Q: What is the target, and where is the site?

A: It is the PAZ domain of human Piwi-like protein 2. The site spans a helix, neighbouring strands and several loops.

Q: The target sequence is: CVLDVMHAIYQQNKEHFQDECTKLLVGNIVITRYNNRTYRIDDVDWNKTPKDSFTMSDGKEITFLEYYSKNYGITVKEEDQPLLIHRPSERQDNHGMLLKGEILLLPELSFMTG

The starting nanobody is: EVQLVESGGGVVQPGRSLRLSCAASGFTLSNALISWVRQAPGKGLEWIGDIDVSGNTDYNPSLKSLVTISRDDSTNTLYLQMNSLRAEDTAIYYCAKSEDPSPYGNELWGKGTLVTVSS

Predicted structure:
């Protein structure tokens, strides 16, 4: 998974770890096997972890840990990993409402393609 | 295709109870986090509660004593029981399924069912 790649980079270059991860990951496509979707990585959020919460479109606050457990039955093991950022172009729900904001993915649950 | 269809809405008197249904097709309800959400006239969306893949329910604290969510796996149907209805509960009620792993969690919606609480 992408998290294994990050760990390998850290072991080889702790001082430039974040820069090296960004260089390797940004612009690449990952697949998430729990939903069989692909995402281009546009950035890495080094200041967020799965313990952080986000607001769902209906106003509910939920952490990423809770989201994966509740929606997919997945227990995230590395609670301190940084998050991957995908910035979609304009998106709509099935009622035509524009969906805004970044999609944040977990390196632990993401796999490099290709 | 994945679909959610709400039903059971109508005009009810204050203080009464009402049970709404959400029929799912194209997927199994117990494999996703499914939410009940409502929208009152002129207002934004309000989360009522949800049921997770393990069957555990969670509720909006302001509504917790008035609502109950249940799931019938044999009919692939979700229910919302609402008690002690008040005029402020007048809204379109939706069930919603998360399609994305992040802040857009309620991407697929049913068409909604209107509940009007009026004397």
């Amino acid at each position: 998974c992408v998290l294994d790649v990050m760990h390998a980079i850290y072991q080889q270059n702790k001082e430039h770890f974040q820069d090296e991860c960004t260089k390797l990951l940004v612009g690449n496509i990952v697949i998430t096997r729990y939903n069989n979707r692909t995402y281009r990585i546009d950035d890495v959020d080094w200041n967020k972890t799965p313990k952080d919460s986000f607001t769902m479109s209906d106003g509910k606050e939920i952490t990423f840990l809770e989201y994966y457990s509740k929606n997919y039955g997945i227990t995230v093991k590395e609670e301190d990993q940084p998050l991957l950022i995908h910035r979609p172009s304009e998106r709509q729900d099935n009622h035509g409402m524009l969906l805004k904001g970044e999609i944040l993915l977990l390196p632990e649950l993401s796999f490099m393609t290709g | 295709e994945v679909q959610l269809v709400e039903s059971g809405g109508g005009v009810v008197q204050p203080g009464r109870s009402l049970r709404l249904s959400c029929a799912a097709s194209g997927f199994t309800l117990s494999n996703a986090l499914i939410s009940w959400v409502r929208q009152a006239p002129g207002k934004g969306l309000e989360w009522i509660g949800d049921i997770d893949v393990s069957g555990n329910t969670d509720y909006n604290p302001s509504l917790k004593s008035l609502v109950t969510i249940s799931r019938d796996d044999s009919t692939n149907t979700l229910y919302l029981q609402m008690n002690s209805l008040r005029a402020e509960d007048t809204a379109i009620y939706y069930c919603a399924k998360s399609e994305d792993p992040s802040p857009y969690g309620n991407e697929l919606w049913g068409k909604g069912t209107l509940v009007t609480v009026s004397s």

How should I read the results?

A: Structures and binding effects alike are computed, not measured, and may be mistaken. Numbering runs sequentially along each chain, with no antibody scheme.

Q: The first step is p.Glu99Gly, p.Asp100Gly and p.Ser102Gly in CDR3. Both acids pair with target Arg37, the aspartate also with Arg91, and the serine touches Ile103. Do these swaps impair binding?

A: No; predicted binding is about unchanged, and the parent sequence stays. The glycines make little contact, but the pose shifts, and a new hydrogen bond to target Asp58 may compensate.

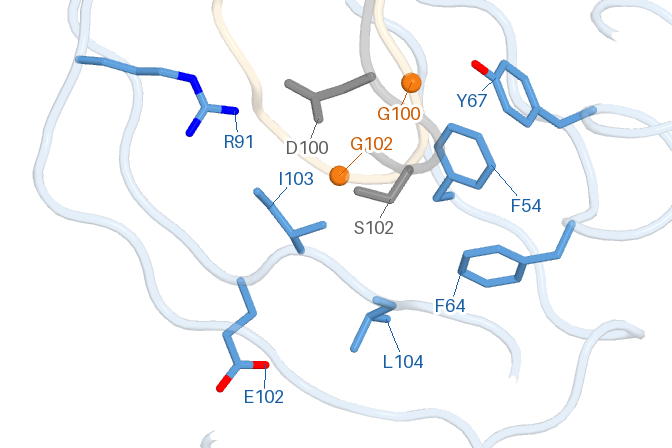
Swaps p.Asp100Gly and p.Ser102Gly near target Tyr67 and Ile103, with old side chains gray, new ones orange and target residues blue. These views use one predicted model apiece and draw its polar contacts as dashes; only those that persist from model to model count as bonds in the text.

Q: Next, p.Glu99Gly joins p.Tyr104Glu, whose tyrosine lies against target Arg91, Leu99 to Gly101, and Ile103. Tighter, looser or the same?

A: Slightly looser, as modelled. The new glutamate keeps only target Leu99 and Lys100, and the glycine cannot pair with Arg37; either loss could matter.

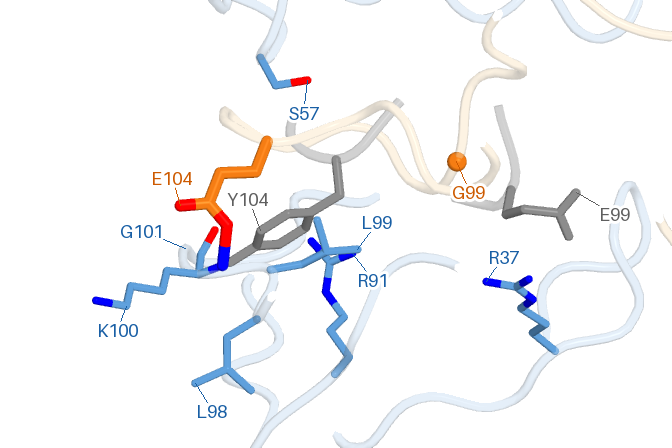
Swaps p.Tyr104Glu and p.Glu99Gly near target Arg37 and Lys100.

Q: Is p.Tyr104Glu worth pursuing with p.Asp100Gly, which removes the acid bridging both target arginines?

A: Not for binding, which is predicted to be similar. Backbone hydrogen bonds to target Lys100 and Gly101 survive, and new bonds to Asn35 and Asn71 may offset the lost salt bridges.

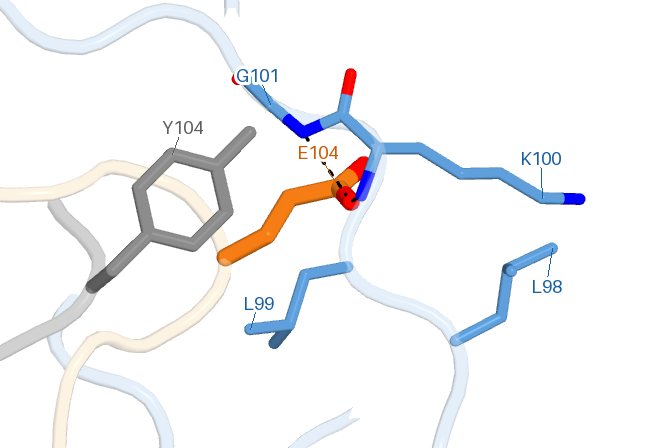
Swap p.Tyr104Glu near target Lys100 and Gly101, with the old binder overlaid on the new pose.

Q: Should p.Tyr104Gly with p.Glu107Met be avoided? Besides that tyrosine, it removes a CDR3 acid paired with target Arg37 and Arg91.

A: No, it boosts predicted binding and becomes the parent sequence. The glycine's backbone bonds to target Arg91 and Glu102, while the methionine rests against Ser57 and Asp58. Flexibility may let the loop settle better, though neither swap is isolated.

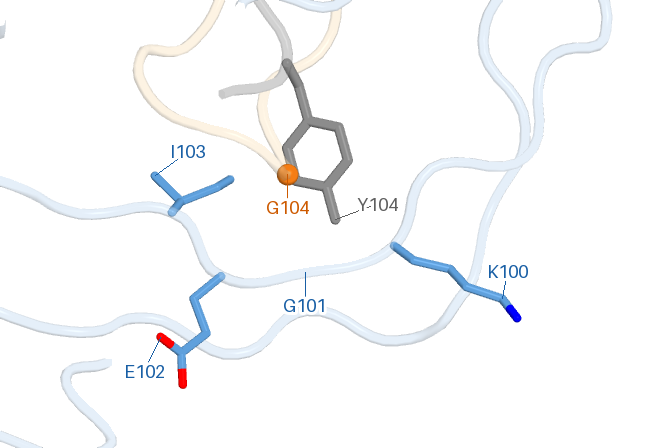
Swap p.Tyr104Gly near target Gly101 and Glu102, with the old binder overlaid on the new pose.

Q: In CDR3, Ser98 hydrogen-bonds to target Tyr67, and binder Glu99 holds target Asn35 and Arg37. Do p.Ser98Glu and p.Glu99Gly impair binding?

A: Yes, severely, in the prediction. The new glutamate meets target Met56 instead of Tyr67, and the glycine offers only a backbone bond. Since p.Glu99Gly was tolerated fairly well earlier, a larger, charged residue 98 is the likelier cause.

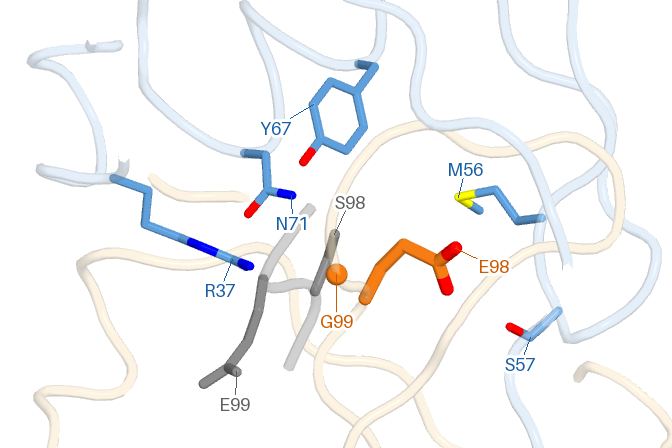
Swaps p.Ser98Glu and p.Glu99Gly near target Arg37, Met56 and Tyr67.

Q: What is the verdict on p.Val53Asn, p.Ser98Asp and p.Asn106Gly? The CDR2 valine touches target Lys70 and Asn71, the serine Tyr67, and the CDR3 asparagine Leu99.

A: Much looser, by prediction. Binder Asn53 keeps target Lys70, the glycine makes little contact, and the aspartate touches target Met56 and Tyr67 without the hydrogen bond. Charge may again suit that rather nonpolar spot poorly.

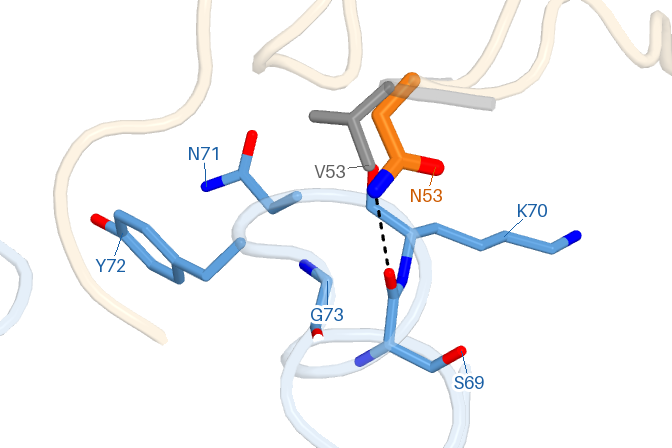
Swap p.Val53Asn near target Ser69, Lys70 and Asn71.

Q: Are p.Ser98Trp, p.Pro101Met and p.Gly104Thr worth pursuing together? The serine and proline touch target Tyr67, and the glycine bonds to Arg91 and Glu102.

A: No, computed binding is worse. The tryptophan spreads over target Met56 to Asp58 and the methionine reaches several aromatic rings, but the serine's and glycine's hydrogen bonds go. Added bulk apparently cannot replace them.

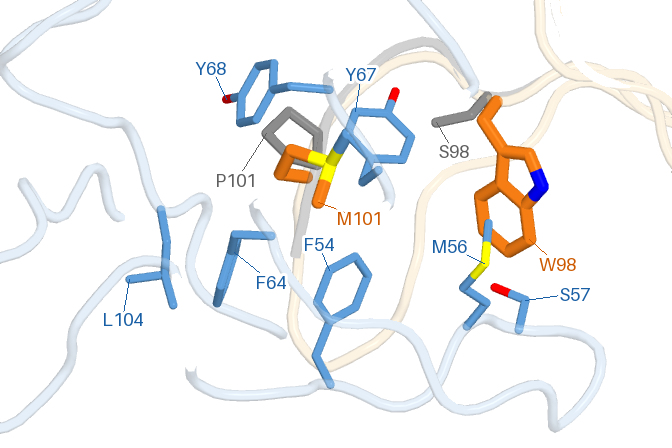
Swaps p.Pro101Met and p.Ser98Trp near target Phe54, Met56 and Tyr67.

Q: Should p.Asp100Ile with p.Pro103Asn be avoided? The aspartate bonds to target Arg37 and Tyr39, and the proline sits against Phe54.

A: Yes, predicted binding drops sharply. Isoleucine cannot make those polar bonds, and the asparagine trades target Phe54 for a backbone bond to Glu102. Glycine at binder position 100 was tolerated earlier, so lost charge alone may not explain this.

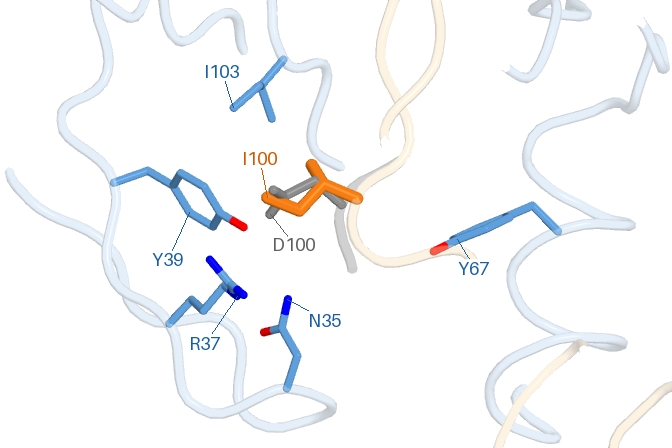
Swap p.Asp100Ile near target Arg37, Tyr39 and Ile103.

Q: Do p.Asp100Glu and p.Asn106Tyr impair binding? They replace that same aspartate and the asparagine touching target Leu99.

A: No, they improve modelled binding, and both enter the parent sequence. The glutamate keeps target Arg37 and Tyr39 and adds Arg91, plausibly through its longer reach. The tyrosine adds target Asp93 and a bond to the Asn94 backbone. Either could be responsible.

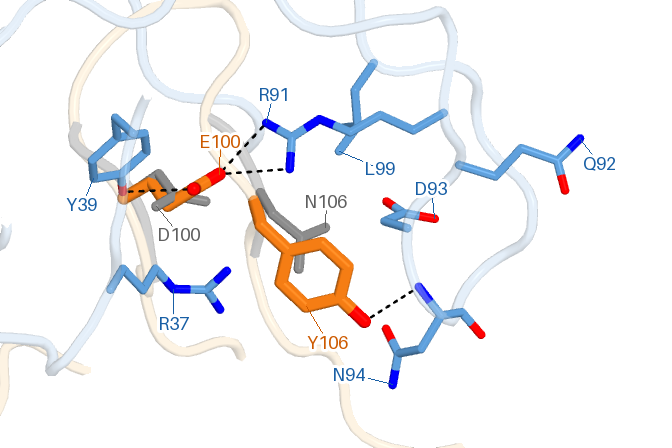
Swaps p.Asp100Glu and p.Asn106Tyr near target Arg37, Arg91 and Asp93.

Q: Now p.Asp50Thr in CDR2 and p.Glu99Gln replace acids paired with target Lys60 and Arg37, respectively. Tighter, looser or the same?

A: Far looser in the prediction, with no reliable placement of the binder. Losing two salt bridges is a plausible cause, but there are no trustworthy contacts to check.

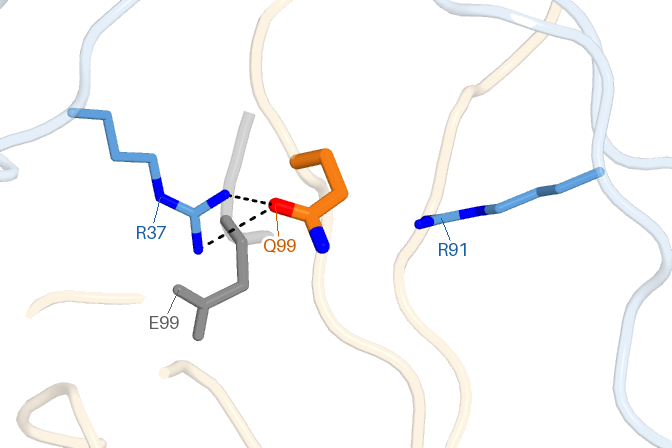
Swap p.Glu99Gln near target Arg37 and Arg91.

Q: Is p.Gly104Gln with p.Met107Tyr worth pursuing? The glycine now bonds to target Arg91 and Lys100, and the methionine covers Met56 to Asp58.

A: No, it is expected to bind worse. The tyrosine adds a bond to target Asp58, but the glutamine loses the glycine's bonds, and binder Glu99 and Glu100 both release target Arg37. Larger side chains may displace the loop.

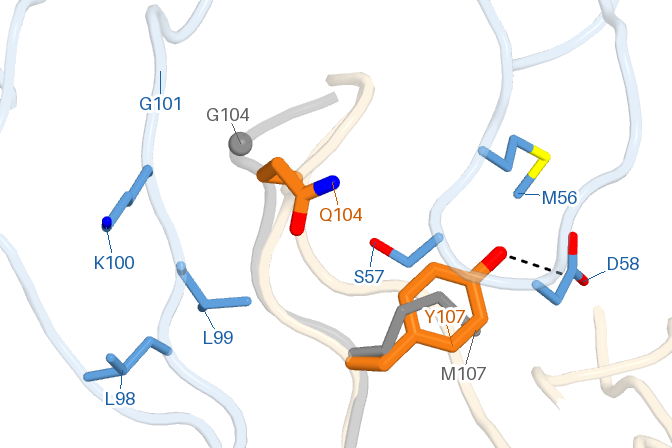
Swaps p.Met107Tyr and p.Gly104Gln near target Asp58 and Lys100.

Q: Should p.Ser35His, p.Val53Phe and p.Met107Val be avoided? The CDR1 serine bonds to target Asp58, the valine touches Lys70 and Asn71, and the methionine Met56 to Asp58.

A: Yes, together they cut predicted binding steeply. No dependable pose emerges, so crowding by the two new rings is only a guess.

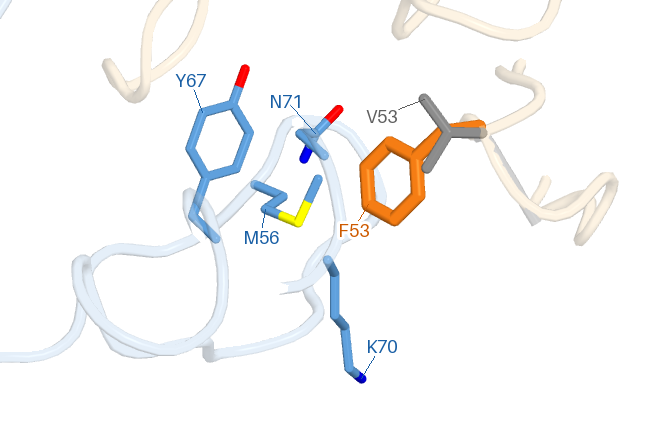
Swap p.Val53Phe near target Lys70 and Asn71, with the old binder overlaid on the new pose.

Q: Do p.Glu99Leu, p.Glu100Asp and p.Gly104Glu impair binding? Both old glutamates pair with target Arg37, while the second and the glycine engage Arg91.

A: Yes, computed binding is impaired. The leucine only grazes the target, and the shorter aspartate misses target Arg91, though the new glutamate keeps a backbone bond there. Weaker pairing with the arginines probably contributes.

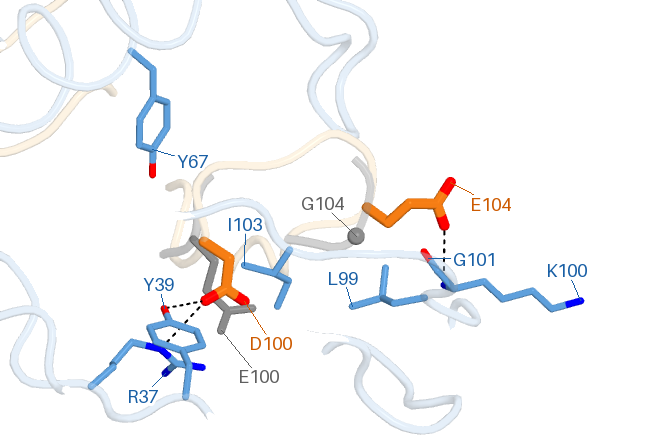
Swaps p.Glu100Asp and p.Gly104Glu near target Arg37, Tyr39 and Lys100.

Q: What is the verdict on p.Asp50Gln with p.Glu100Gln? The aspartate pairs with target Lys60, the glutamate with Arg37 and Arg91.

A: Much looser, as predicted, and the binder's position is uncertain. Amides cannot form salt bridges, which may explain it. Both steps that neutralize binder Asp50 fare badly, but each also removes another acid.

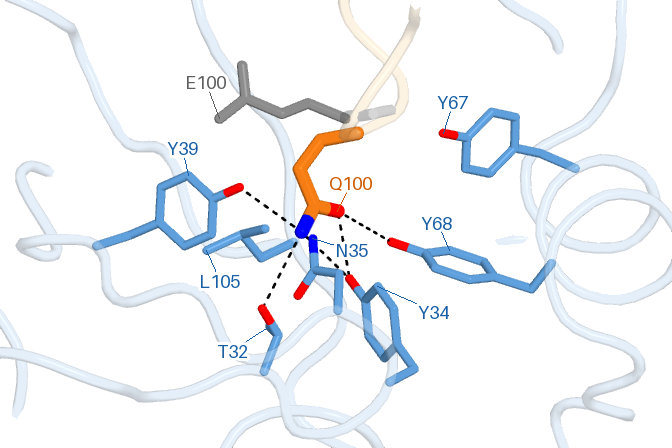
Swap p.Glu100Gln near target Tyr39 and Tyr67.

Q: Is p.Glu99Leu with p.Tyr106Asn worth pursuing? The glutamate holds target Asn35 and Arg37, and the tyrosine Asp93, Asn94 and Leu99.

A: No, modelled binding is slightly worse. The leucine keeps only target Asn35 and the asparagine only Leu99. Binder Glu100 also loses its bonds to target Tyr39 and Arg91, suggesting a loosened polar network.

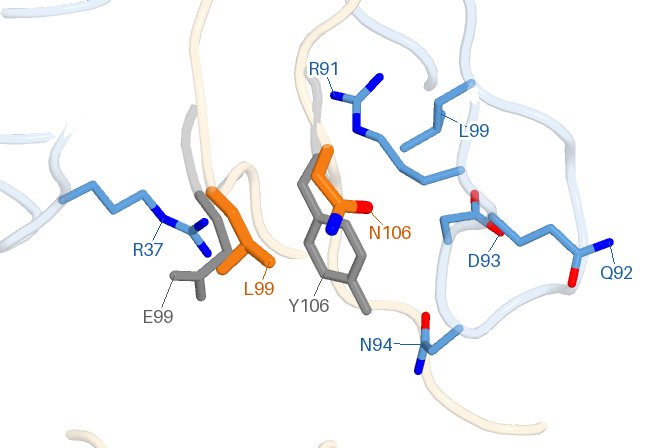
Swaps p.Tyr106Asn and p.Glu99Leu near target Arg37, Asp93 and Leu99.

Q: Should p.Asn31Asp, p.Ser102Gly and p.Tyr106Asn be avoided? The CDR1 asparagine grazes target Asn71, the serine contacts Ile103 and Leu104, and the tyrosine is as before.

A: No, they boost predicted binding and are carried forward. The new residues add no close contacts, but binder Pro101 gains a backbone bond to target Leu104, and framework Leu45 meets target Met97. Glycine may let CDR3 seat better, although no variant isolates it.

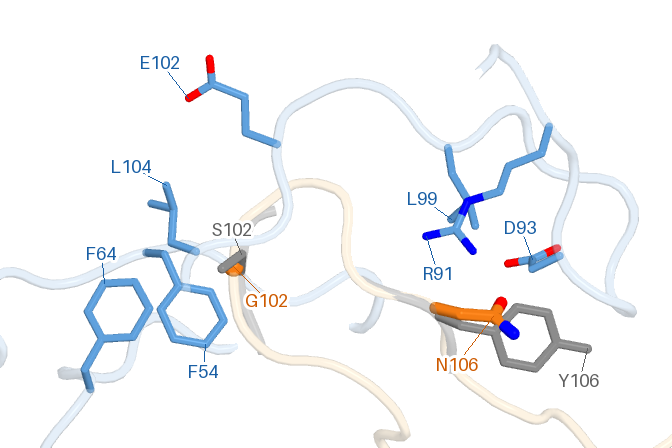
Swaps p.Tyr106Asn and p.Ser102Gly near target Phe54, Leu99 and Leu104.

Q: Which design comes out best overall?

A: The one carrying p.Asn31Asp, p.Asp100Glu, p.Ser102Gly, p.Tyr104Gly and p.Glu107Met. It is predicted to bind far better than the start, with a confidently modelled interface.

Its sequence is: EVQLVESGGGVVQPGRSLRLSCAASGFTLSDALISWVRQAPGKGLEWIGDIDVSGNTDYNPSLKSLVTISRDDSTNTLYLQMNSLRAEDTAIYYCAKSEEPGPGGNMLWGKGTLVTVSS

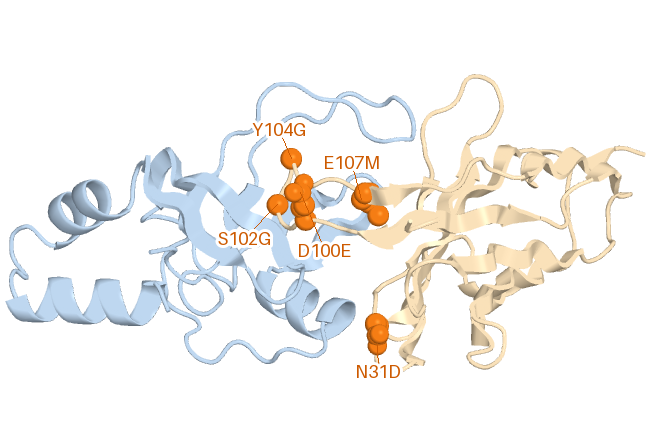
The final complex, with the target pale blue, the binder pale orange and side chains that differ from the start as orange spheres.

Q: What does this target want from a binder?

A: The predictions favor acids facing its basic residues: binder Glu99 and Glu100 at target Arg37, the latter also reaching Arg91; binder Asp50 and Asp58 at target Lys60; and binder Asp52 at target Lys70.

They also favor compact CDR3 residues, with Ser98 bonded to target Tyr67, prolines at binder 101 and 103 against the target's aromatic rings, and glycines at 102 and 104. Around these, binder Leu33 and Val53 lie on the target helix, while binder Met107 and Trp109 cover target loops.

They disfavor acid or bulk at binder 98, removing Asp50 along with a CDR3 acid, and enlarging Gly104. Because every step combines swaps, these preferences remain inferences.